# Fitting a minibinder to the ATP synthase epsilon chain

The surface covered by this binder belongs to the ATP synthase epsilon chain from Actinomycetota. It consists mostly of beta strands bearing hydrophobic side chains, with acidic residues scattered through the strands and neighbouring loops. The binder was a 77-residue protein that met this surface with three helices.

Target sequence: MQVELVSPEAVLFSGECSQVVTRTVEGDVAFLDNHAPFIGALDIGQTQLWANDGVVSLAINGGFVEVSGNSVTILSDGALAVEDINVEEAQSDLQAAEQALNADADDNQAANAKKWAETRIQVSSAG

Starting binder: SLKDELISLARQMGKNLKLFRRARKNDPKSAPKHRKKVFKLIRQFRAVADAFVEAAGKANEKDARAYIIEVYQIELQ

A model of the two together, with the target as the first chain:
Amino acid sequence: MQVELVSPEAVLFSGECSQVVTRTVEGDVAFLDNHAPFIGALDIGQTQLWANDGVVSLAINGGFVEVSGNSVTILSDGALAVEDINVEEAQSDLQAAEQALNADADDNQAANAKKWAETRIQVSSAG
Amino acid sequence: SLKDELISLARQMGKNLKLFRRARKNDPKSAPKHRKKVFKLIRQFRAVADAFVEAAGKANEKDARAYIIEVYQIELQ
């Protein structure tokens, strides 16, 4: 299947993949060839693309996925590949988010910041 | 209402996503314009969705999130 991952300004990935695994707000989903039409909002999490040269892993900070025909389009304004992740920055962001949540457990912005930092750390360690 | 805004934004997202996909295939010079519009609409939809969940309160949060999912699954066709 043809897979494209796009940001507002650029196409970040374009190629054939045998499988796409991503996290939607309804949970983790996998797309293979000839998957039924699908559209979903993406949660903060890892996306993995089984490309011809191996698995490409990315951290996604929200967006949408659309499957139509044998094409998958992933739209995100917060996508980072492993090589673009600054692990020390992500660890600092996690610490700051945890401190904010200790002060106010209902701070949704801090909860999202924690999840985004954890996702970047997870993706950077999985390689 | 927030429900009306969600429906309107989801419809616009679907329209512009179709335009982007067609432009990628048939008119590559216009594809970036449609892509940028889709992202603007996605950001607006998320902002309204967050407000809708907050307005529903904790007791109704699960139903509010289910409604949001139903809206974009219906309206983006």
């Amino acid at each position: 299947m043809q897979v494209e991952l796009v940001s507002p300004e650029a196409v970040l990935f374009s190629g054939e993949c045998s499988q796409v695994v991503t996290r939607t707000v309804e949970g983790d989903v996998a797309f293979l060839d000839n998957h039924a039409p699908f559209i979903g909002a993406l949660d903060i999490g890892q996306t993995q693309l089984w490309a011809n040269d191996g698995v490409v892993s990315l951290a996604i900070n929200g967006g949408f996925v659309e499957v139509s025909g044998n094409s998958v389009t992933i739209l995100s304004d917060g996508a980072l590949a492993v090589e673009d992740i600054n692990v020390e920055e992500a660890q600092s962001d996690l610490q700051a988010a945890e401190q904010a949540l200790n002060a106010d457990a209902d701070d949704n912005q801090a909860a999202n910041a924690k999840k985004w930092a954890e996702t970047r750390i997870q993706v950077s360690s999985a390689g | 209402s927030l429900k009306d805004e969600l429906i309107s934004l989801a419809r616009q997202m679907g329209k512009n996503l179709k335009l982007f996909r067609r432009a990628r295939k048939n008119d590559p010079k216009s594809a970036p314009k449609h892509r940028k519009k889709v992202f603007k609409l996605i950001r607006q939809f998320r902002a309204v969705a967050d407000a809708f969940v907050e307005a529903a309160g904790k007791a109704n949060e699960k139903d509010a999130r289910a409604y949001i999912i139903e809206v974009y699954q219906i309206e983006l066709q």

Every structure and outcome here was computed rather than measured. A script chose the mutations, and each variant was compared with the baseline, meaning the best design up to that point.

## 1. R24Y

R24, on the binder's first helix, lay against target E4 and formed a salt bridge with it. Due to R24Y, the predicted interaction was undermined. The variant could not be placed on the target with confidence, but tyrosine has no positive charge, so losing the salt bridge is a plausible cause.

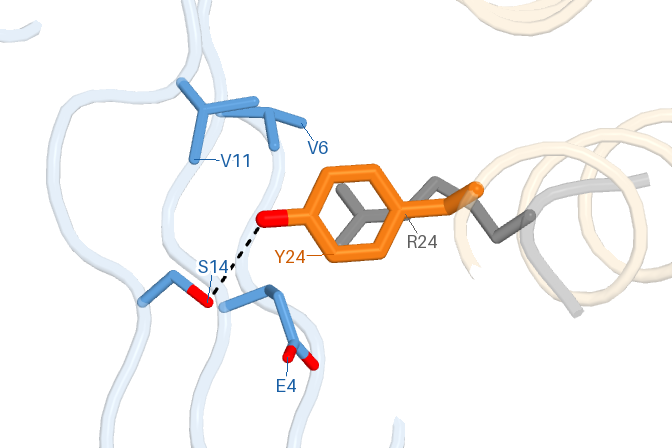
R24Y beside target E4, V6 and V11, with the old side chain in gray, the new one in orange and target residues in blue. Throughout, dashed lines are the polar contacts of just the one model drawn; the text follows the consensus of the predictions, so the two can differ.

## 2. L17W and F20L

On the same helix, L17 rested on target E66 and L75, while F20 grazed target V6 and T73. The variant carrying L17W and F20L was compared with the baseline, and its predicted binding was judged worse. No reliable pose emerged. Tryptophan may have been too bulky, though its effect cannot be separated from that of F20L.

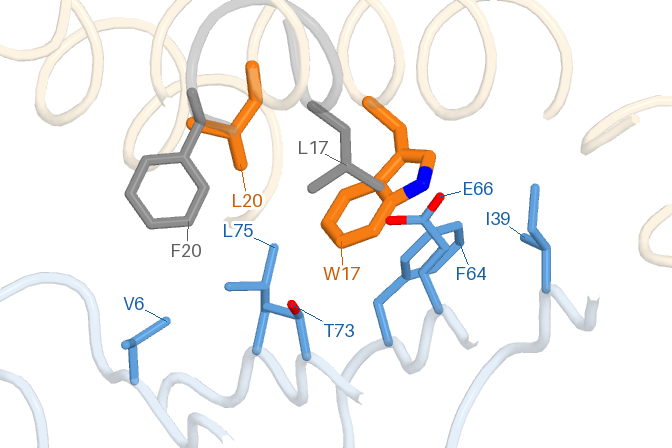
L17W and F20L with target V6, E66, T73 and L75.

## 3. R24V

R24V put a short, branched side chain in place of the arginine paired with target E4. In the prediction, this seemed to hurt binding. The binder's placement was again uncertain. With both an aromatic and a small aliphatic replacement falling short, arginine's charge and reach probably mattered.

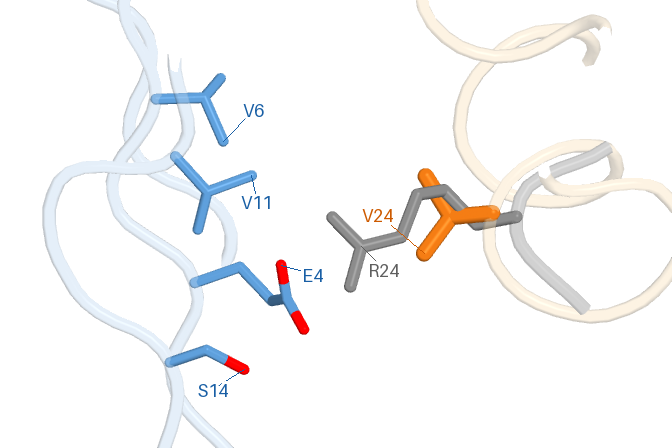
R24V near target E4, V6 and V11.

## 4. R46E and Y72E

This variant introduced two glutamates. R46, on the second helix, had only brushed target N61, G62 and G63. Y72, on the third, had leaned on target G40, A41 and F64 and hydrogen-bonded to the A41 backbone. The outcome of R46E and Y72E was a predicted gain in binding, and both entered the baseline.

E46 made no lasting contact, and E72 only skimmed target A41 and F64. These sparser contacts do not explain the gain, and neither mutation can take the credit alone.

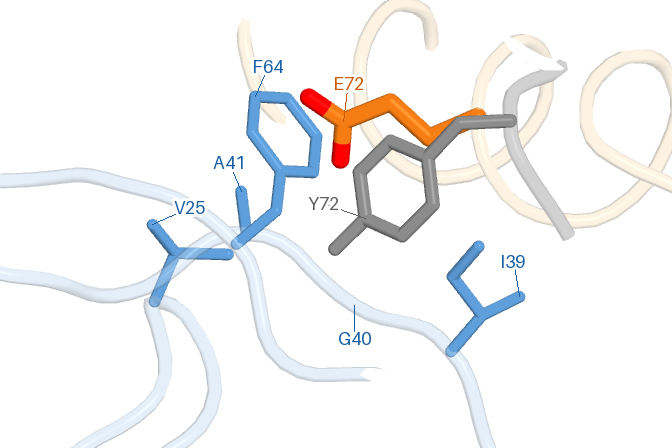
Y72E with target G40, A41 and F64.

## 5. I42V

I42, on the second helix, pressed against target F64. Due to I42V, the modelled interaction was weakened. Valine still reached F64, and the binder's loop residue K58 gained contact with target D106. Valine is one carbon smaller, so it may have covered the aromatic ring less fully.

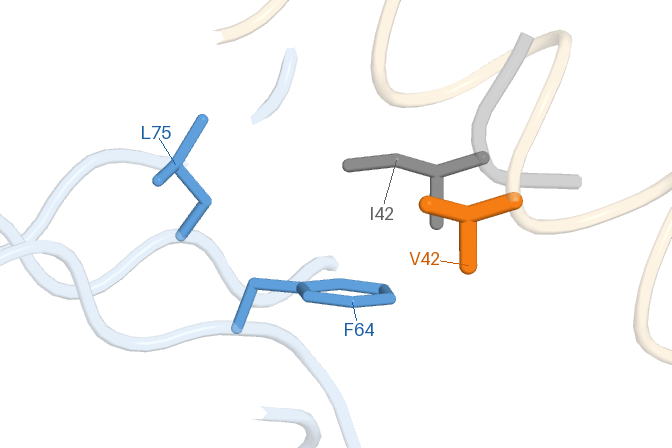
I42V next to target F64 and L75.

## 6. R21H

R21, on the first helix, formed a salt bridge with target E66. Set against the baseline, the R21H variant was predicted to bind better, and the mutation was carried forward.

Histidine hydrogen-bonded to E66 and also settled against target T73. Elsewhere, binder K58 gained packing and a salt bridge with target D106, while F20 lost touch with target V6 and R24 lost a hydrogen bond to target T73. A compact polar ring may suit this spot, although the surrounding changes could have contributed.

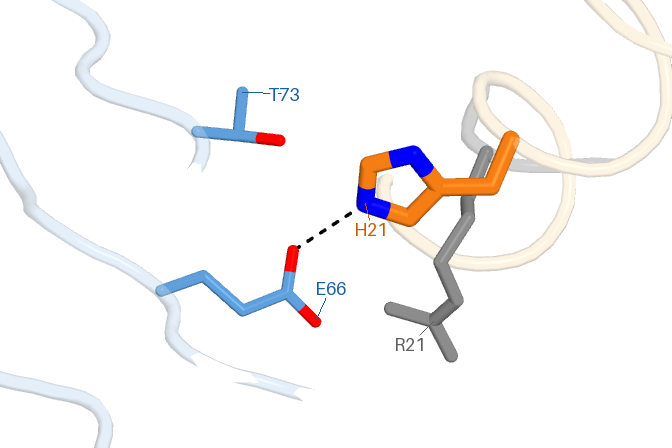
R21H with target E66 and T73.

## 7. H21Y

H21Y swapped that histidine, with its contacts to target E66 and T73, for a larger ring. The change appeared to hurt predicted binding badly, so H21 stayed.

Tyrosine touched both residues but lacked the hydrogen bond, and a salt bridge between binder K36 and target E9 also disappeared. Arginine and histidine had each offered E66 a polar partner, which suggests that packing alone was not enough.

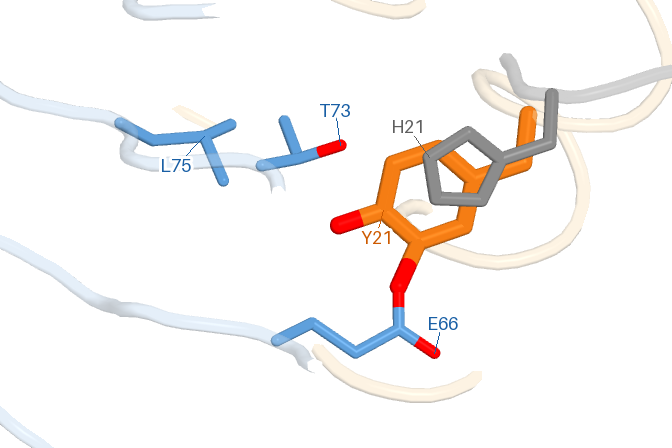
H21Y beside target E66, T73 and L75.

## 8. F39M

F39, on the second helix, nestled among target V6, S7, P8, L75, S76 and D77. The outcome of F39M was a large loss of predicted binding. The binder adopted a different pose, with methionine against target G63 and F64. A flexible chain probably could not replace the flat ring that had bridged two segments of the target.

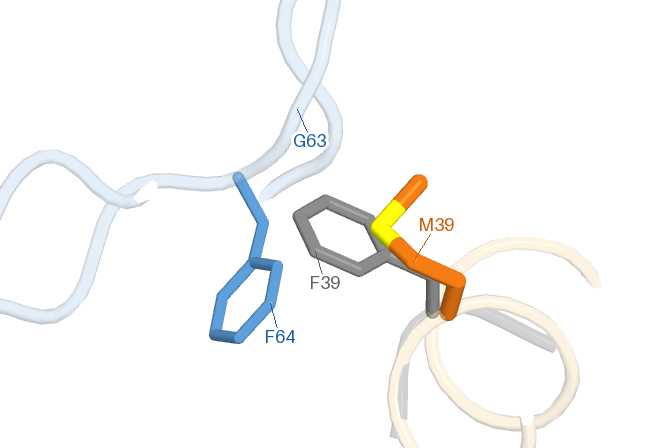
F39M with target G63 and F64, the old binder overlaid on the new pose.

## 9. F39Y

F39Y kept the ring that lay between the target's V6–P8 and L75–D77 segments and added a hydroxyl. With this mutation, the computed interaction was severely undermined. There was no dependable pose to inspect, but the site may lack room for the hydroxyl or a partner to offset burying it.

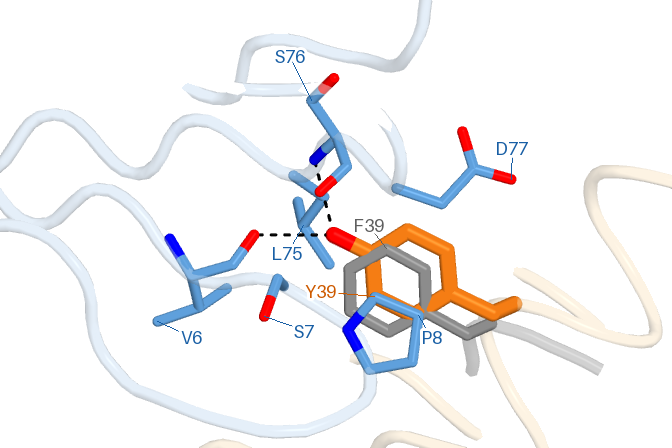
F39Y among target V6, S7, P8, L75, S76 and D77.

## 10. R35Y and Q73I

R35, on the second helix, lay across target V6 and A10 and hydrogen-bonded to the backbone of target S7, P8 and E9. Q73, on the third, hydrogen-bonded to target E26. Weighed against the baseline, the variant with R35Y and Q73I was predicted to bind far worse.

The pose changed, placing Y35 on target P8, F64 and L75, and I73 on target P37. Losing arginine's hold on the backbone is a likely cause, though Q73I also removed a hydrogen bond.

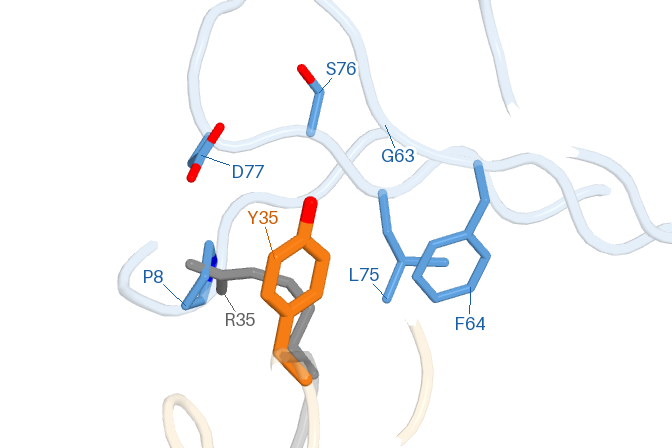
R35Y with target P8, F64 and L75, the old binder overlaid on the new pose.

## 11. F39T

F39T placed a small polar residue where phenylalanine had spanned target V6–P8 and L75–D77. This seemed to harm binding in the model. Threonine met target G63 in a different pose. The setback was milder than with methionine or tyrosine, for reasons the contacts do not reveal, but all three results suggest a site closely matched to phenylalanine.

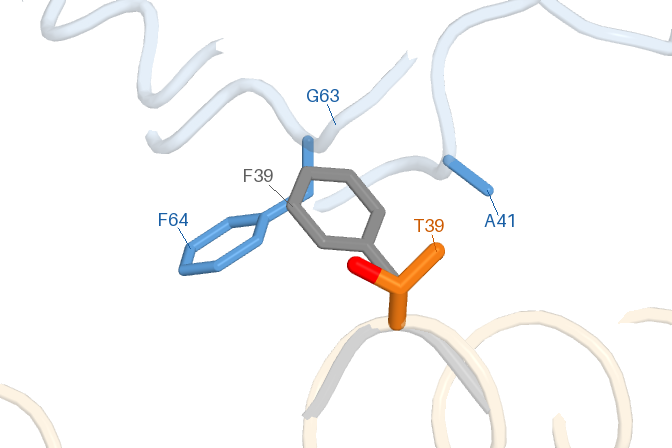
F39T with target A41, G63 and F64, the old binder overlaid on the new pose.

## 12. E75I

Binder E75, near the end of the third helix, had no consistent contact with the target. The outcome of E75I was a large gain in predicted binding, and this variant became the baseline.

Isoleucine packed against target I39 and F64. Its neighbour L76 left F64 and picked up target P37 and F38, while K58 lost its packing on target D106 and Q73 its hydrogen bond to target E26. Covering more hydrophobic surface probably outweighed those losses.

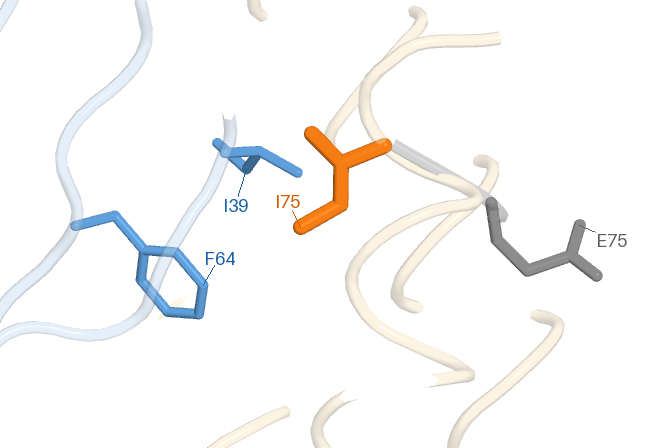
E75I with target I39 and F64, the old binder overlaid on the new pose.

## 13. L17F

In this baseline, L17 on the first helix touched target L75. Due to L17F, the predicted interaction was weakened. Phenylalanine reached target I39 and E66 as well as L75, and binder H21 and V38 gained packing on target E66 and L75, respectively. The added contacts do not explain the loss, but crowding by an aromatic ring would fit both this result and the variant containing L17W.

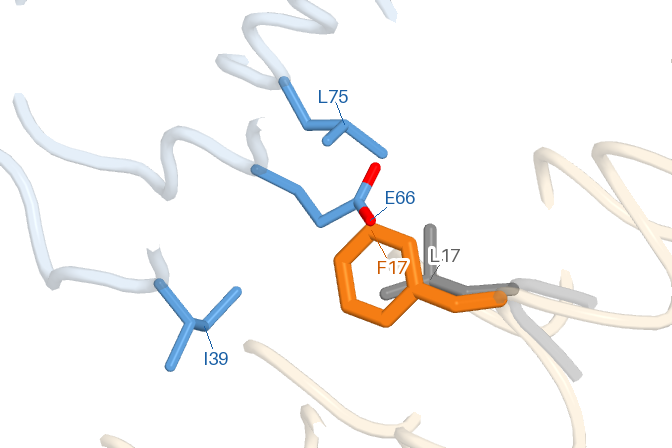
L17F beside target I39, E66 and L75.

## 14. R35L

R35 still rested on target V6 and A10 and hydrogen-bonded to the backbone of target S7 and P8. When the R35L variant was compared with the baseline, its predicted binding was judged far worse.

The pose shifted, leaving leucine against target S7, P8 and L75. Among other rearrangements, binder L17 moved from target L75 to F64, and F39 lost target V6. Leucine's side chain cannot donate hydrogen bonds, so this single mutation supports the idea that arginine anchored the binder to the target's backbone.

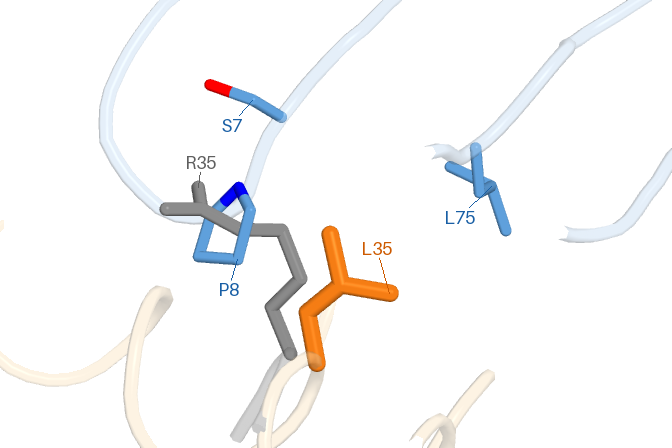
R35L with target S7, P8 and L75, the old binder overlaid on the new pose.

## 15. L76I

L76, at the tip of the third helix, lay on target P37, F38 and I39. L76I seemed not to matter for predicted binding, and leucine was kept. Isoleucine touched the same residues, while binder L17 and H21 gained packing on target E66. This patch apparently accepted either hydrophobic shape.

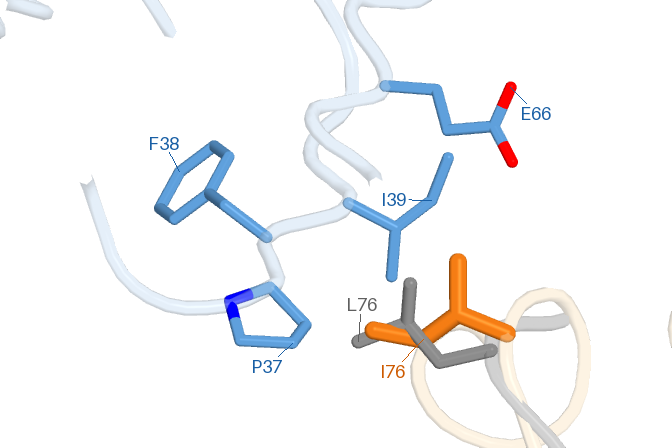
L76I against target P37, F38 and I39.

## 16. K36E and E72R

K36, on the second helix, formed a salt bridge with target E9, and binder E72 rested on target F64. The outcome of K36E and E72R was a large loss of predicted binding. E36 had no stable contact, while R72 lay along target I39, G40 and F64. Turning a salt bridge into a pair of like charges may have been costly, but neither mutation was tested alone.

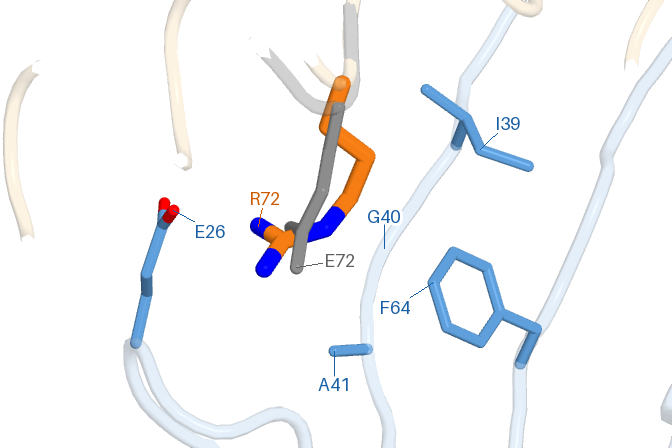
E72R with target I39, G40 and F64.

## What this target wants from a binder

The best design carried R21H, R46E, Y72E and E75I. It was predicted to bind far better than the start, with a confidently modelled interface.

Final binder: SLKDELISLARQMGKNLKLFHRARKNDPKSAPKHRKKVFKLIRQFEAVADAFVEAAGKANEKDARAYIIEVEQIILQ

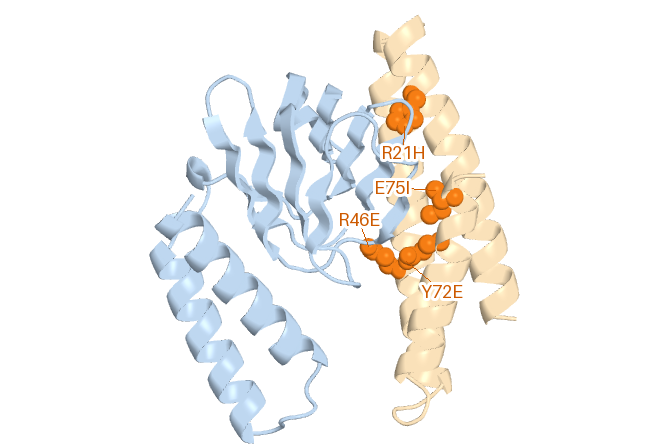
The final complex, with the target in pale blue, the binder in pale orange and side chains that differ from the start as orange spheres.

The predictions favored a closely fitted hydrophobic centre. On the binder, that meant phenylalanine at 39 between target P8 and L75, leucine at 17, and isoleucine at 42 and 75, joining M13 and F45 around target F64. Position 76 accepted leucine or isoleucine.

Around that centre, they favored specific polar partners: arginine at 35 for the target's S7–P8 backbone, arginine at 24 for target E4, and histidine at 21 for target E66. The case for K36, E46 and E72 was less direct, since they were only changed in pairs, and binder R43's salt bridge to target D77 went untested.

The changes to avoid, by these predictions, were replacing F39, putting an aromatic ring at 17, shortening I42, and trading the polar bonds at 21, 24 or 35 for packing alone.